Mutating a minibinder against a phosphoribulokinase/uridine kinase domain protein

The starting design is a helical, 64-residue minibinder set against a phosphoribulokinase/uridine kinase domain-containing protein from the Terrabacteria group. All structures and outcomes here are computed predictions, and none has been measured.

Target: MSDLHTVVDQILNVRSSVSAQRSVLTAITGIDGCGKGYMTTRIVNALQSIGVRAASINVDGWLNLPSRRFDPSNPAEHFYFHALRFDEMFRELVLPLRDSRSVRCEADYAEETATEYRRHMYEFADIDVIVLEGIYLLKGSFQNHYDLSYWIECTFETALERAISRAQEGLSQEETVRAYRTIYFPAQEIHLQRDNPKSTATLILNNDARLGWSVGAMSTNLRV

Starting design: MDLFDFFAIVFAGMTEENAEKFIRDQAEYHGEKNPEYSEDTLMSIFDKLLSSSSFSSLLRRRRR

Predicted structure:
Amino acid sequence: MSDLHTVVDQILNVRSSVSAQRSVLTAITGIDGCGKGYMTTRIVNALQSIGVRAASINVDGWLNLPSRRFDPSNPAEHFYFHALRFDEMFRELVLPLRDSRSVRCEADYAEETATEYRRHMYEFADIDVIVLEGIYLLKGSFQNHYDLSYWIECTFETALERAISRAQEGLSQEETVRAYRTIYFPAQEIHLQRDNPKSTATLILNNDARLGWSVGAMSTNLRV
Amino acid sequence: MDLFDFFAIVFAGMTEENAEKFIRDQAEYHGEKNPEYSEDTLMSIFDKLLSSSSFSSLLRRRRR
């Protein structure tokens, strides 16, 4: 059975056992560049293909502005603590949606390099399954929100190669390498040490040929 | 981290307007407690960096 089928089966099993008045909340997480978005797309598409109303939410819409998430004196630790507006995201969007299957909320949104927010309307109705994707979702204080959580296993080397490949399409490779090596990966090391996310995930999904494929069809097709 | 390296990371893909606003916001957030983050200091560094052709090429010039 492929990893995708296993994940979908686990989601369907949980859906049949929880109250019909709420959504199943599933987290997809891993290091920067591990392929969370590709995995999320495949899960959502598979659920929708069998008539399950699934919605995806990307935590990147909840980034703090660059001036708040970057600090030159201790950039990795600062990024780990200050990258994202998690409390606002859970309180205003994710938990209301989970508890009621529907939400209409307006929230601040900024693209990664924007320095000002714009207002964005989130509207979801009659959602059976929420697929929340992003970094740091398995920080200790968040773990009890989820019915299911999946860690996308990927080495830093593979994730960096994928990030460099993306950068060749529009941005400097040198700056991408520097950002990952000096900020994003050291911040992930802090997360791994403080939060132990792999020990709390429902399942670890391999997305890296360097680690050896086990049911690898899902792993060979994943993208950052 | 060296401030030149830091700005190179942050500004890659930003418009010049966004980079300038980042600097003013950084000074507002940190400058009271850390003199090297004062607005005068950061803007002086920014102006110096903009005079460098290699650094100014990191900024987005309304690319789509």

The binder's first helix spans target F70–P72 and R178–I183, while its second lies along target P66–D71 and T115–E116. Below, residues numbered up to 64 are the binder's, and higher numbers are the target's. Each candidate is compared with the parent sequence, the best design so far.

1. What do I9->S, F22->Y and D25->A do? I9 rests against target R178, A179 and I183, F22 covers P66 and S67, and D25 grazes S67 and T115. Result: Predicted binding is far weaker, with no reliable pose. Making two nonpolar contacts more polar may be responsible.

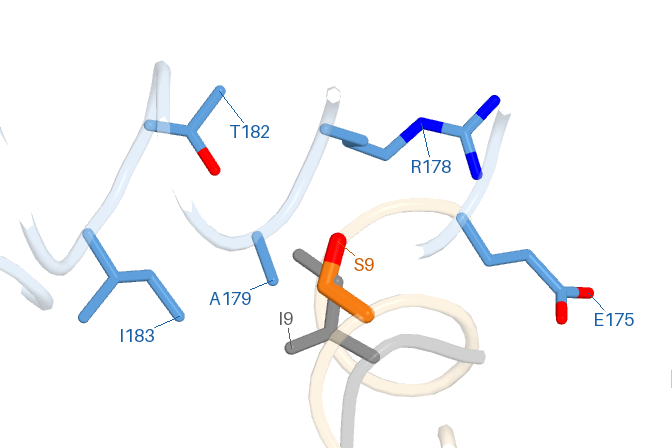
I9->S beside target R178, A179 and I183, with the old side chain gray, the new one orange and target residues blue. These views use one predicted model apiece and draw its polar contacts as dashes; the discussion ignores those that don't recur across predictions.

2. How do V10->A and F22->V fare? V10 touches target F70, and F22 lies over P66 and S67. Result: The candidate underperforms badly in silico and finds no dependable placement. Both side chains shrink, probably leaving this patch poorly covered.

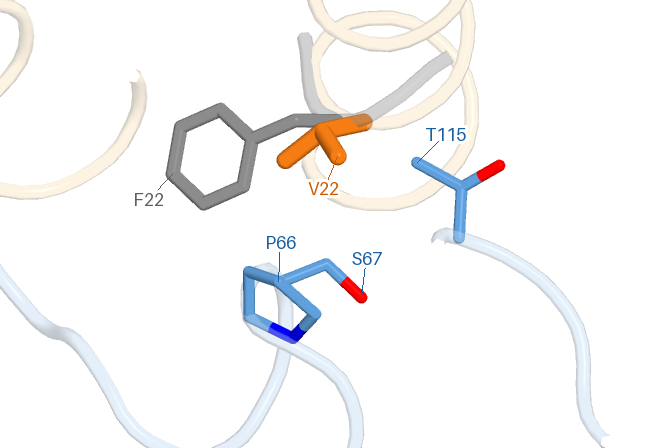
F22->V beside target P66, S67 and T115.

3. What follows from N18->T, F22->S and R63->N? N18 hydrogen-bonds to target T115, F22 meets P66 and S67, and R63 has no lasting contact. Result: The set is expected to reduce affinity. T18 touches T115 without the hydrogen bond, and S22 only skims the surface. Either loss could matter.

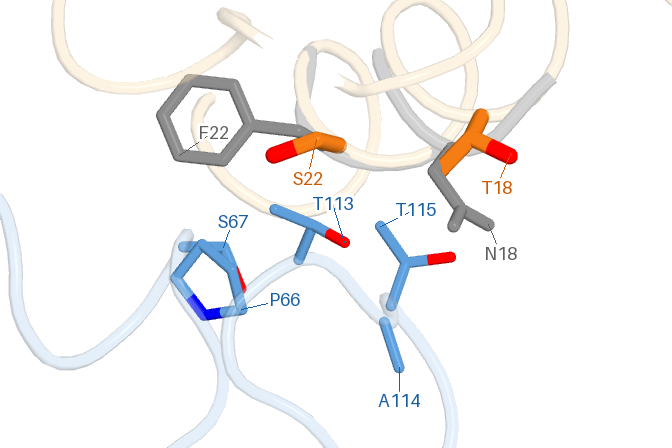
N18->T and F22->S near target P66, S67 and T115.

4. What happens with A12->K and Q26->L? Loop residue A12 touches target E175, and Q26 hydrogen-bonds to the F70 backbone. Result: Predicted binding is stronger, and this becomes the parent sequence. K12 reaches S172, while L26 gives up the hydrogen bond and sits lightly by S67, F70 and P72. Leucine may suit these partly nonpolar surroundings, though neither mutation is tested alone.

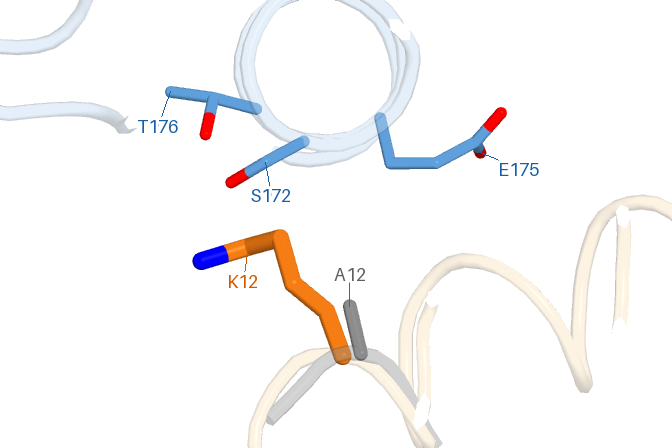
A12->K beside target S172, E175 and T176.

5. What is the effect of F6->Y and L26->M? F6 lies against target F70, D71 and P72, with L26 just brushing the same loop. Result: The pair underperforms in silico. Y6 adds hydrogen bonds to the F70 and D71 backbone, and M26 meets P72, so the contacts do not explain the decline.

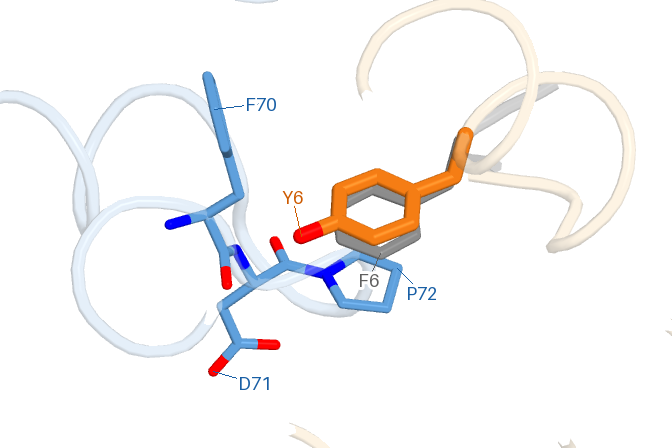
F6->Y beside target F70, D71 and P72.

6. How do D5->L, N18->Y and L58->S compare? D5 forms a salt bridge with target R178, N18 hydrogen-bonds to T115 and the T113 backbone, and L58 touches E175. Result: Predicted binding is weaker. The pose shifts, L5 loses the salt bridge, Y18 meets P66 and T115 without hydrogen bonds, and S58 disengages. The added ring contact apparently cannot offset these losses.

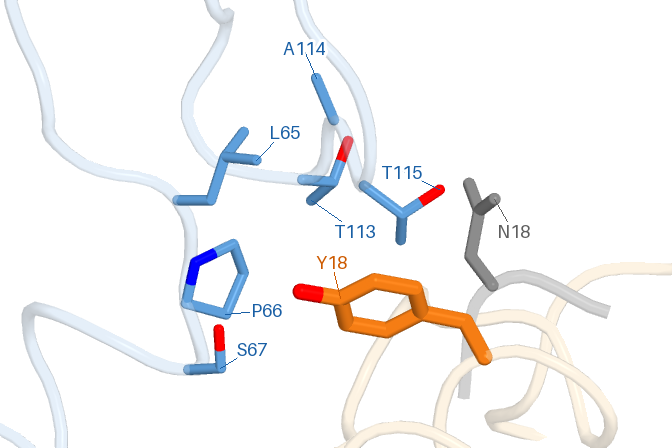
N18->Y near target P66, T113 and T115.

7. What comes of I9->M, V10->I and F22->K? I9 contacts target R178, A179 and I183, V10 contacts F70, and F22 contacts P66 and S67. Result: A large drop in affinity is expected, and no trustworthy pose emerges. Lysine may be ill-suited to covering proline, and the reshaped first-helix side chains may fit poorly.

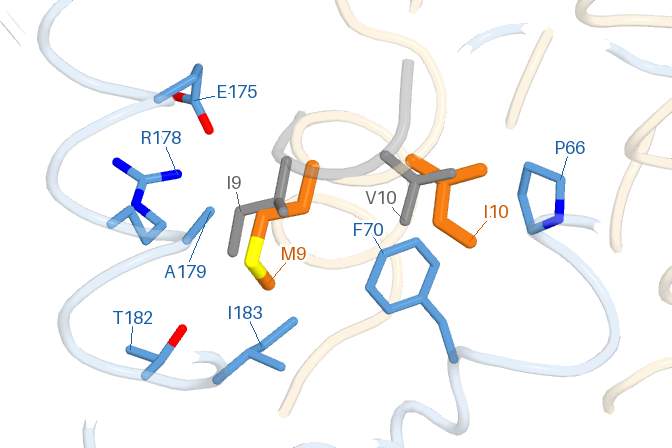
I9->M and V10->I near target F70, R178, A179 and I183.

8. What do F6->L and D25->N change? F6 spans target F70 through P72, while D25 lightly touches S67 and T115. Result: The candidate underperforms the parent sequence in silico. L6 keeps F70 and P72 but loses D71, and N25 stays peripheral. Backbone hydrogen bonds from N18 and K21 to the target also vanish. Leucine may cover this loop less well than a flat ring.

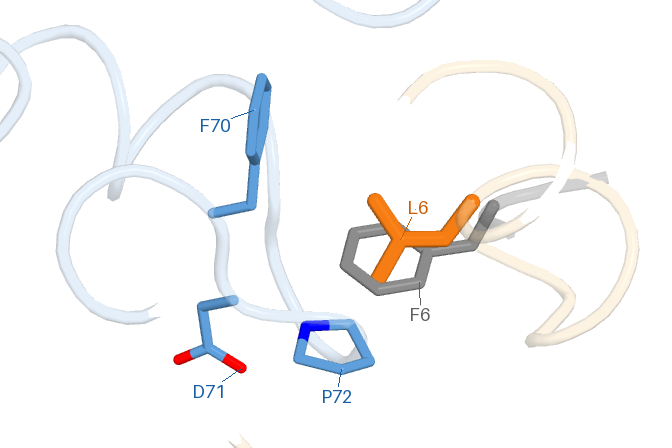
F6->L beside target F70, D71 and P72.

9. How do A8->R, N18->D and Y29->K perform? A8 touches target E175, N18 bonds to T115 and the T113 backbone, and Y29 leans on R68. Result: These mutations are expected to enhance affinity, and all are carried forward. R8 still touches E175, although it approaches the like charge of R178. D18 keeps the T115 hydrogen bond, and K29 forms a salt bridge with D71. That charge pair is a plausible contributor.

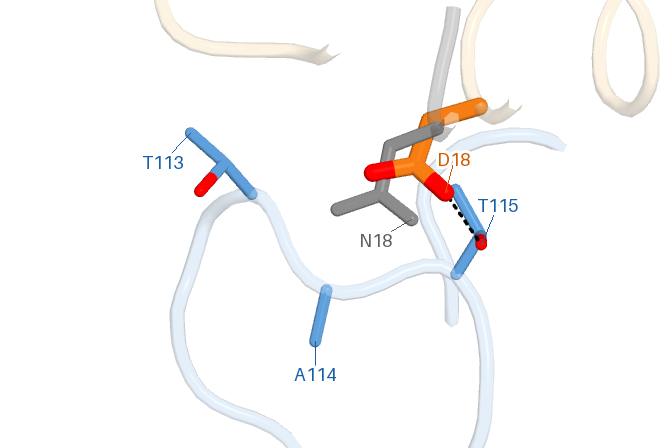
N18->D beside target T113, A114 and T115.

10. What happens with I9->T, F22->L and L26->F? I9 meets target R178, A179 and I183, F22 now meets P66, S67 and F70, and L26 meets P72. Result: Predicted binding is much weaker. T9 retains only A179, L22 loses F70, and F26 trades P72 for S67 and F70. Thinner nonpolar contact at positions 9 and 22 is a likely cause.

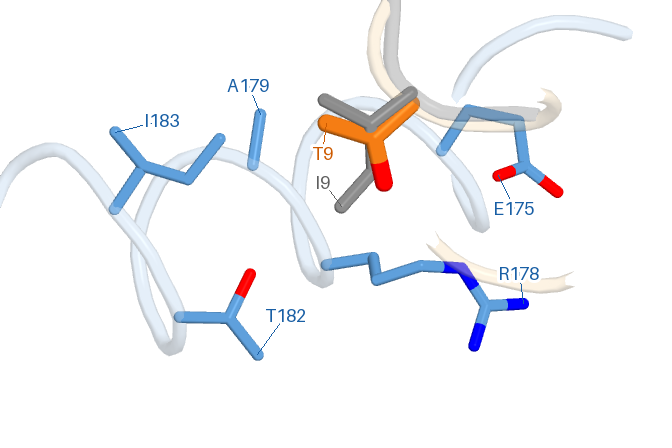
I9->T beside target R178, A179 and I183.

11. What about G31->K, T41->V and F46->Y? These positions, in the second and third helices, make no persistent target contact. Result: The candidate outperforms in silico and becomes the parent sequence. The new residues also stay off the target, but K29 gains hydrogen bonds to the S67 and F70 backbone, and K21 regains T115. The effect may be indirect, perhaps because replacing glycine steadies the second helix.

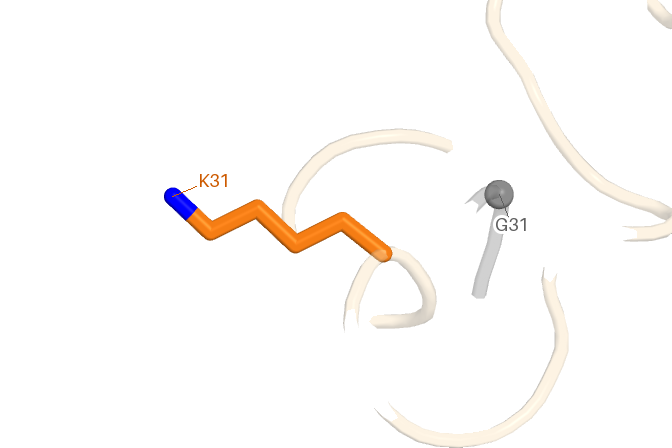
G31->K, with no target residue close enough to draw.

12. How do L3->I and M14->I fare? L3 rests on target P72, and loop residue M14 bridges P66 and T113. Result: The pair is expected to reduce affinity. I3 keeps P72, but I14 loses P66, and the G13 backbone hydrogen bond to T113 disappears. Branched isoleucine may lack methionine's reach.

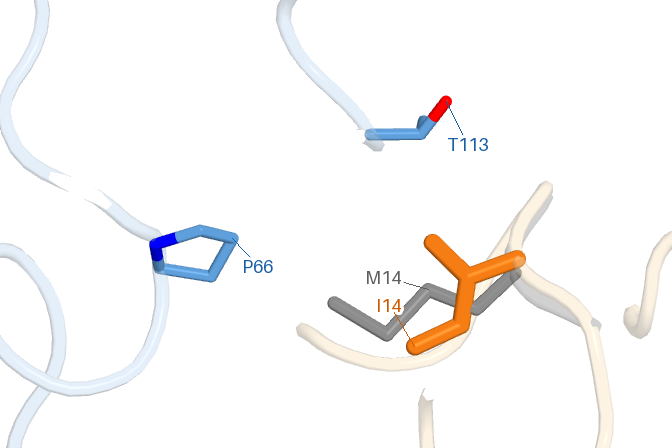
M14->I beside target P66 and T113.

13. What follows from E32->G, S44->A and R63->S? None of these residues holds a steady contact with the target. Result: Predicted binding is about the same, so the parent sequence stays. The replacements also remain outside the interface, which probably explains the tolerance.

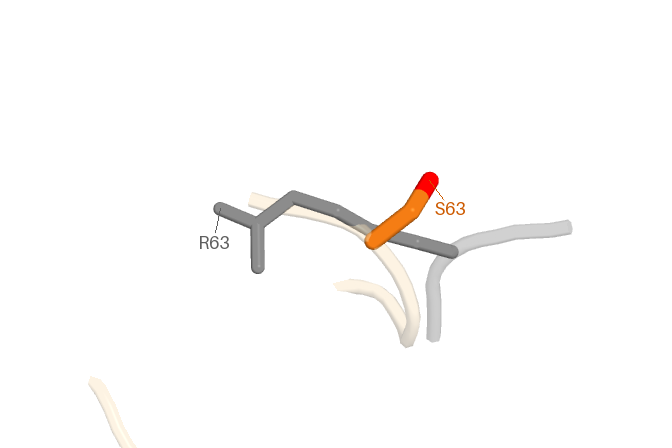
R63->S, with no target residue near enough to show.

14. What do D18->L and H30->Y do? D18 hydrogen-bonds to target T115, and H30 to D71. Result: The candidate underperforms by a wide margin in silico. Y30 bonds to both D71 and S73, but L18 cannot hydrogen-bond through its side chain, and G13 and M14 lose T113. Loosening around the T113–T115 loop may outweigh the new bond.

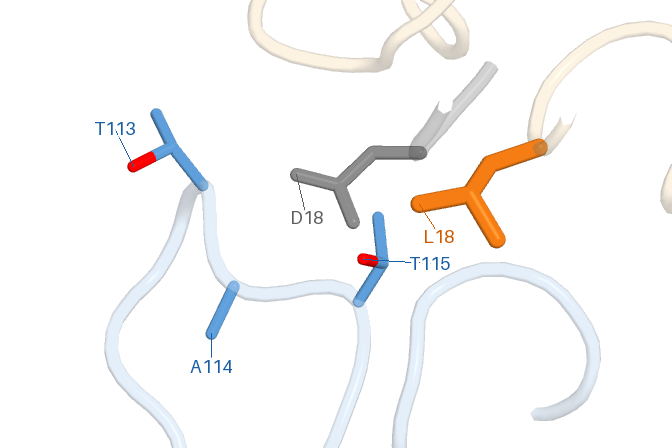
D18->L beside target T113, A114 and T115.

15. How do D5->T, K12->L and L58->I compare? D5 pairs with target R178, K12 skims T113, S172, E175 and T176, and L58 touches E175. Result: Affinity is expected to be essentially unchanged, and the mutations are not kept. T5 loses the salt bridge, L12 settles against S172, E175 and T176, and I58 keeps E175. Gains and losses may cancel.

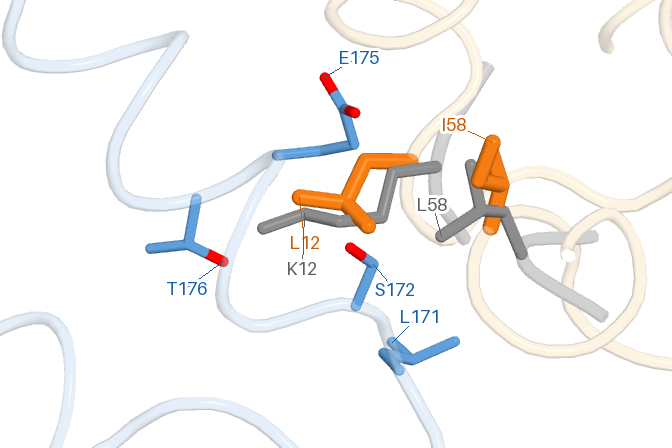
K12->L and L58->I near target L171, S172, E175 and T176.

16. What is the effect of L3->F and D18->E? L3 contacts target P72, and D18 hydrogen-bonds to T115. Result: Predicted binding is weaker. F3 still meets P72, while E18 touches T115 without the hydrogen bond. Glutamate preserves the charge, so side-chain length may be what matters here.

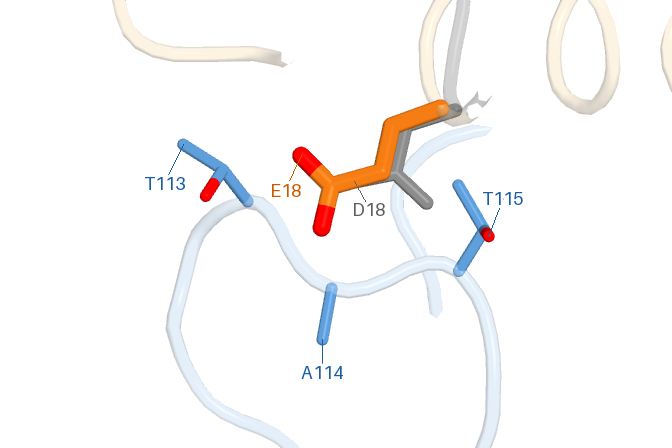
D18->E beside target T113, A114 and T115.

17. What comes of Y37->L, L58->Q and R60->W? Y37 touches target P72 and hydrogen-bonds to S73, L58 meets E175, and R60 grazes T113. Result: The candidate performs comparably in silico, and the parent sequence is retained. L37 and Q58 make only glancing contact, and W60 makes none that lasts, suggesting these positions contribute little.

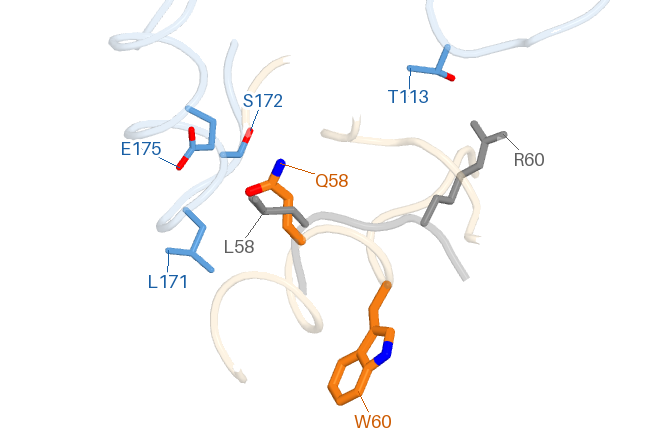
L58->Q and R60->W near target T113, L171 and E175.

The best design overall is candidate 11, carrying A8->R, A12->K, N18->D, Q26->L, Y29->K, G31->K, T41->V and F46->Y. It far outperforms the starting design in silico, and its interface is modelled with confidence.

Final design: MDLFDFFRIVFKGMTEEDAEKFIRDLAEKHKEKNPEYSEDVLMSIYDKLLSSSSFSSLLRRRRR

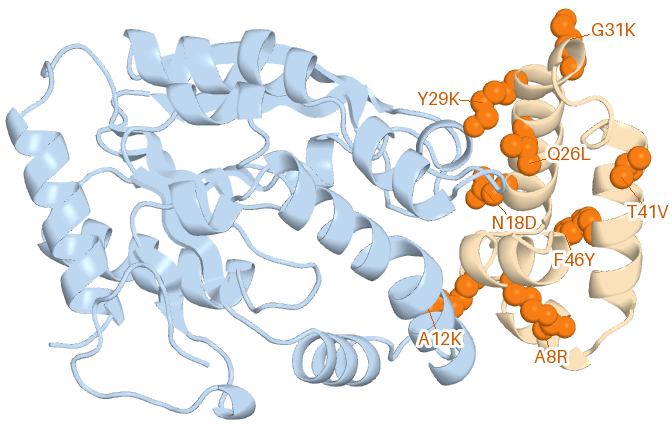
The final complex, with the target pale blue, the binder pale orange and side chains that differ from the start shown as orange spheres.

What does this target want from a binder? The predictions favor a nonpolar center: F6 against target F70–P72, I9 against R178, A179 and I183, and F22 over P66, S67 and F70, supported by L3, V10, M14 and L26. Around it, they favor a short hydrogen-bonding residue, aspartate or asparagine, at position 18 for target T115, and lysine at 29 for D71 and the nearby backbone. Positions 5, 12, 37 and 58 appear more forgiving.

The predictions argue against replacing F6, I9 or F22, even with similar side chains, and against substitutions at 18 that lose the T115 hydrogen bond. Extra hydrogen bonds from tyrosine at 6 or 30 bring no predicted gain in the combinations tried. Because every candidate changes several residues, these preferences remain inferences.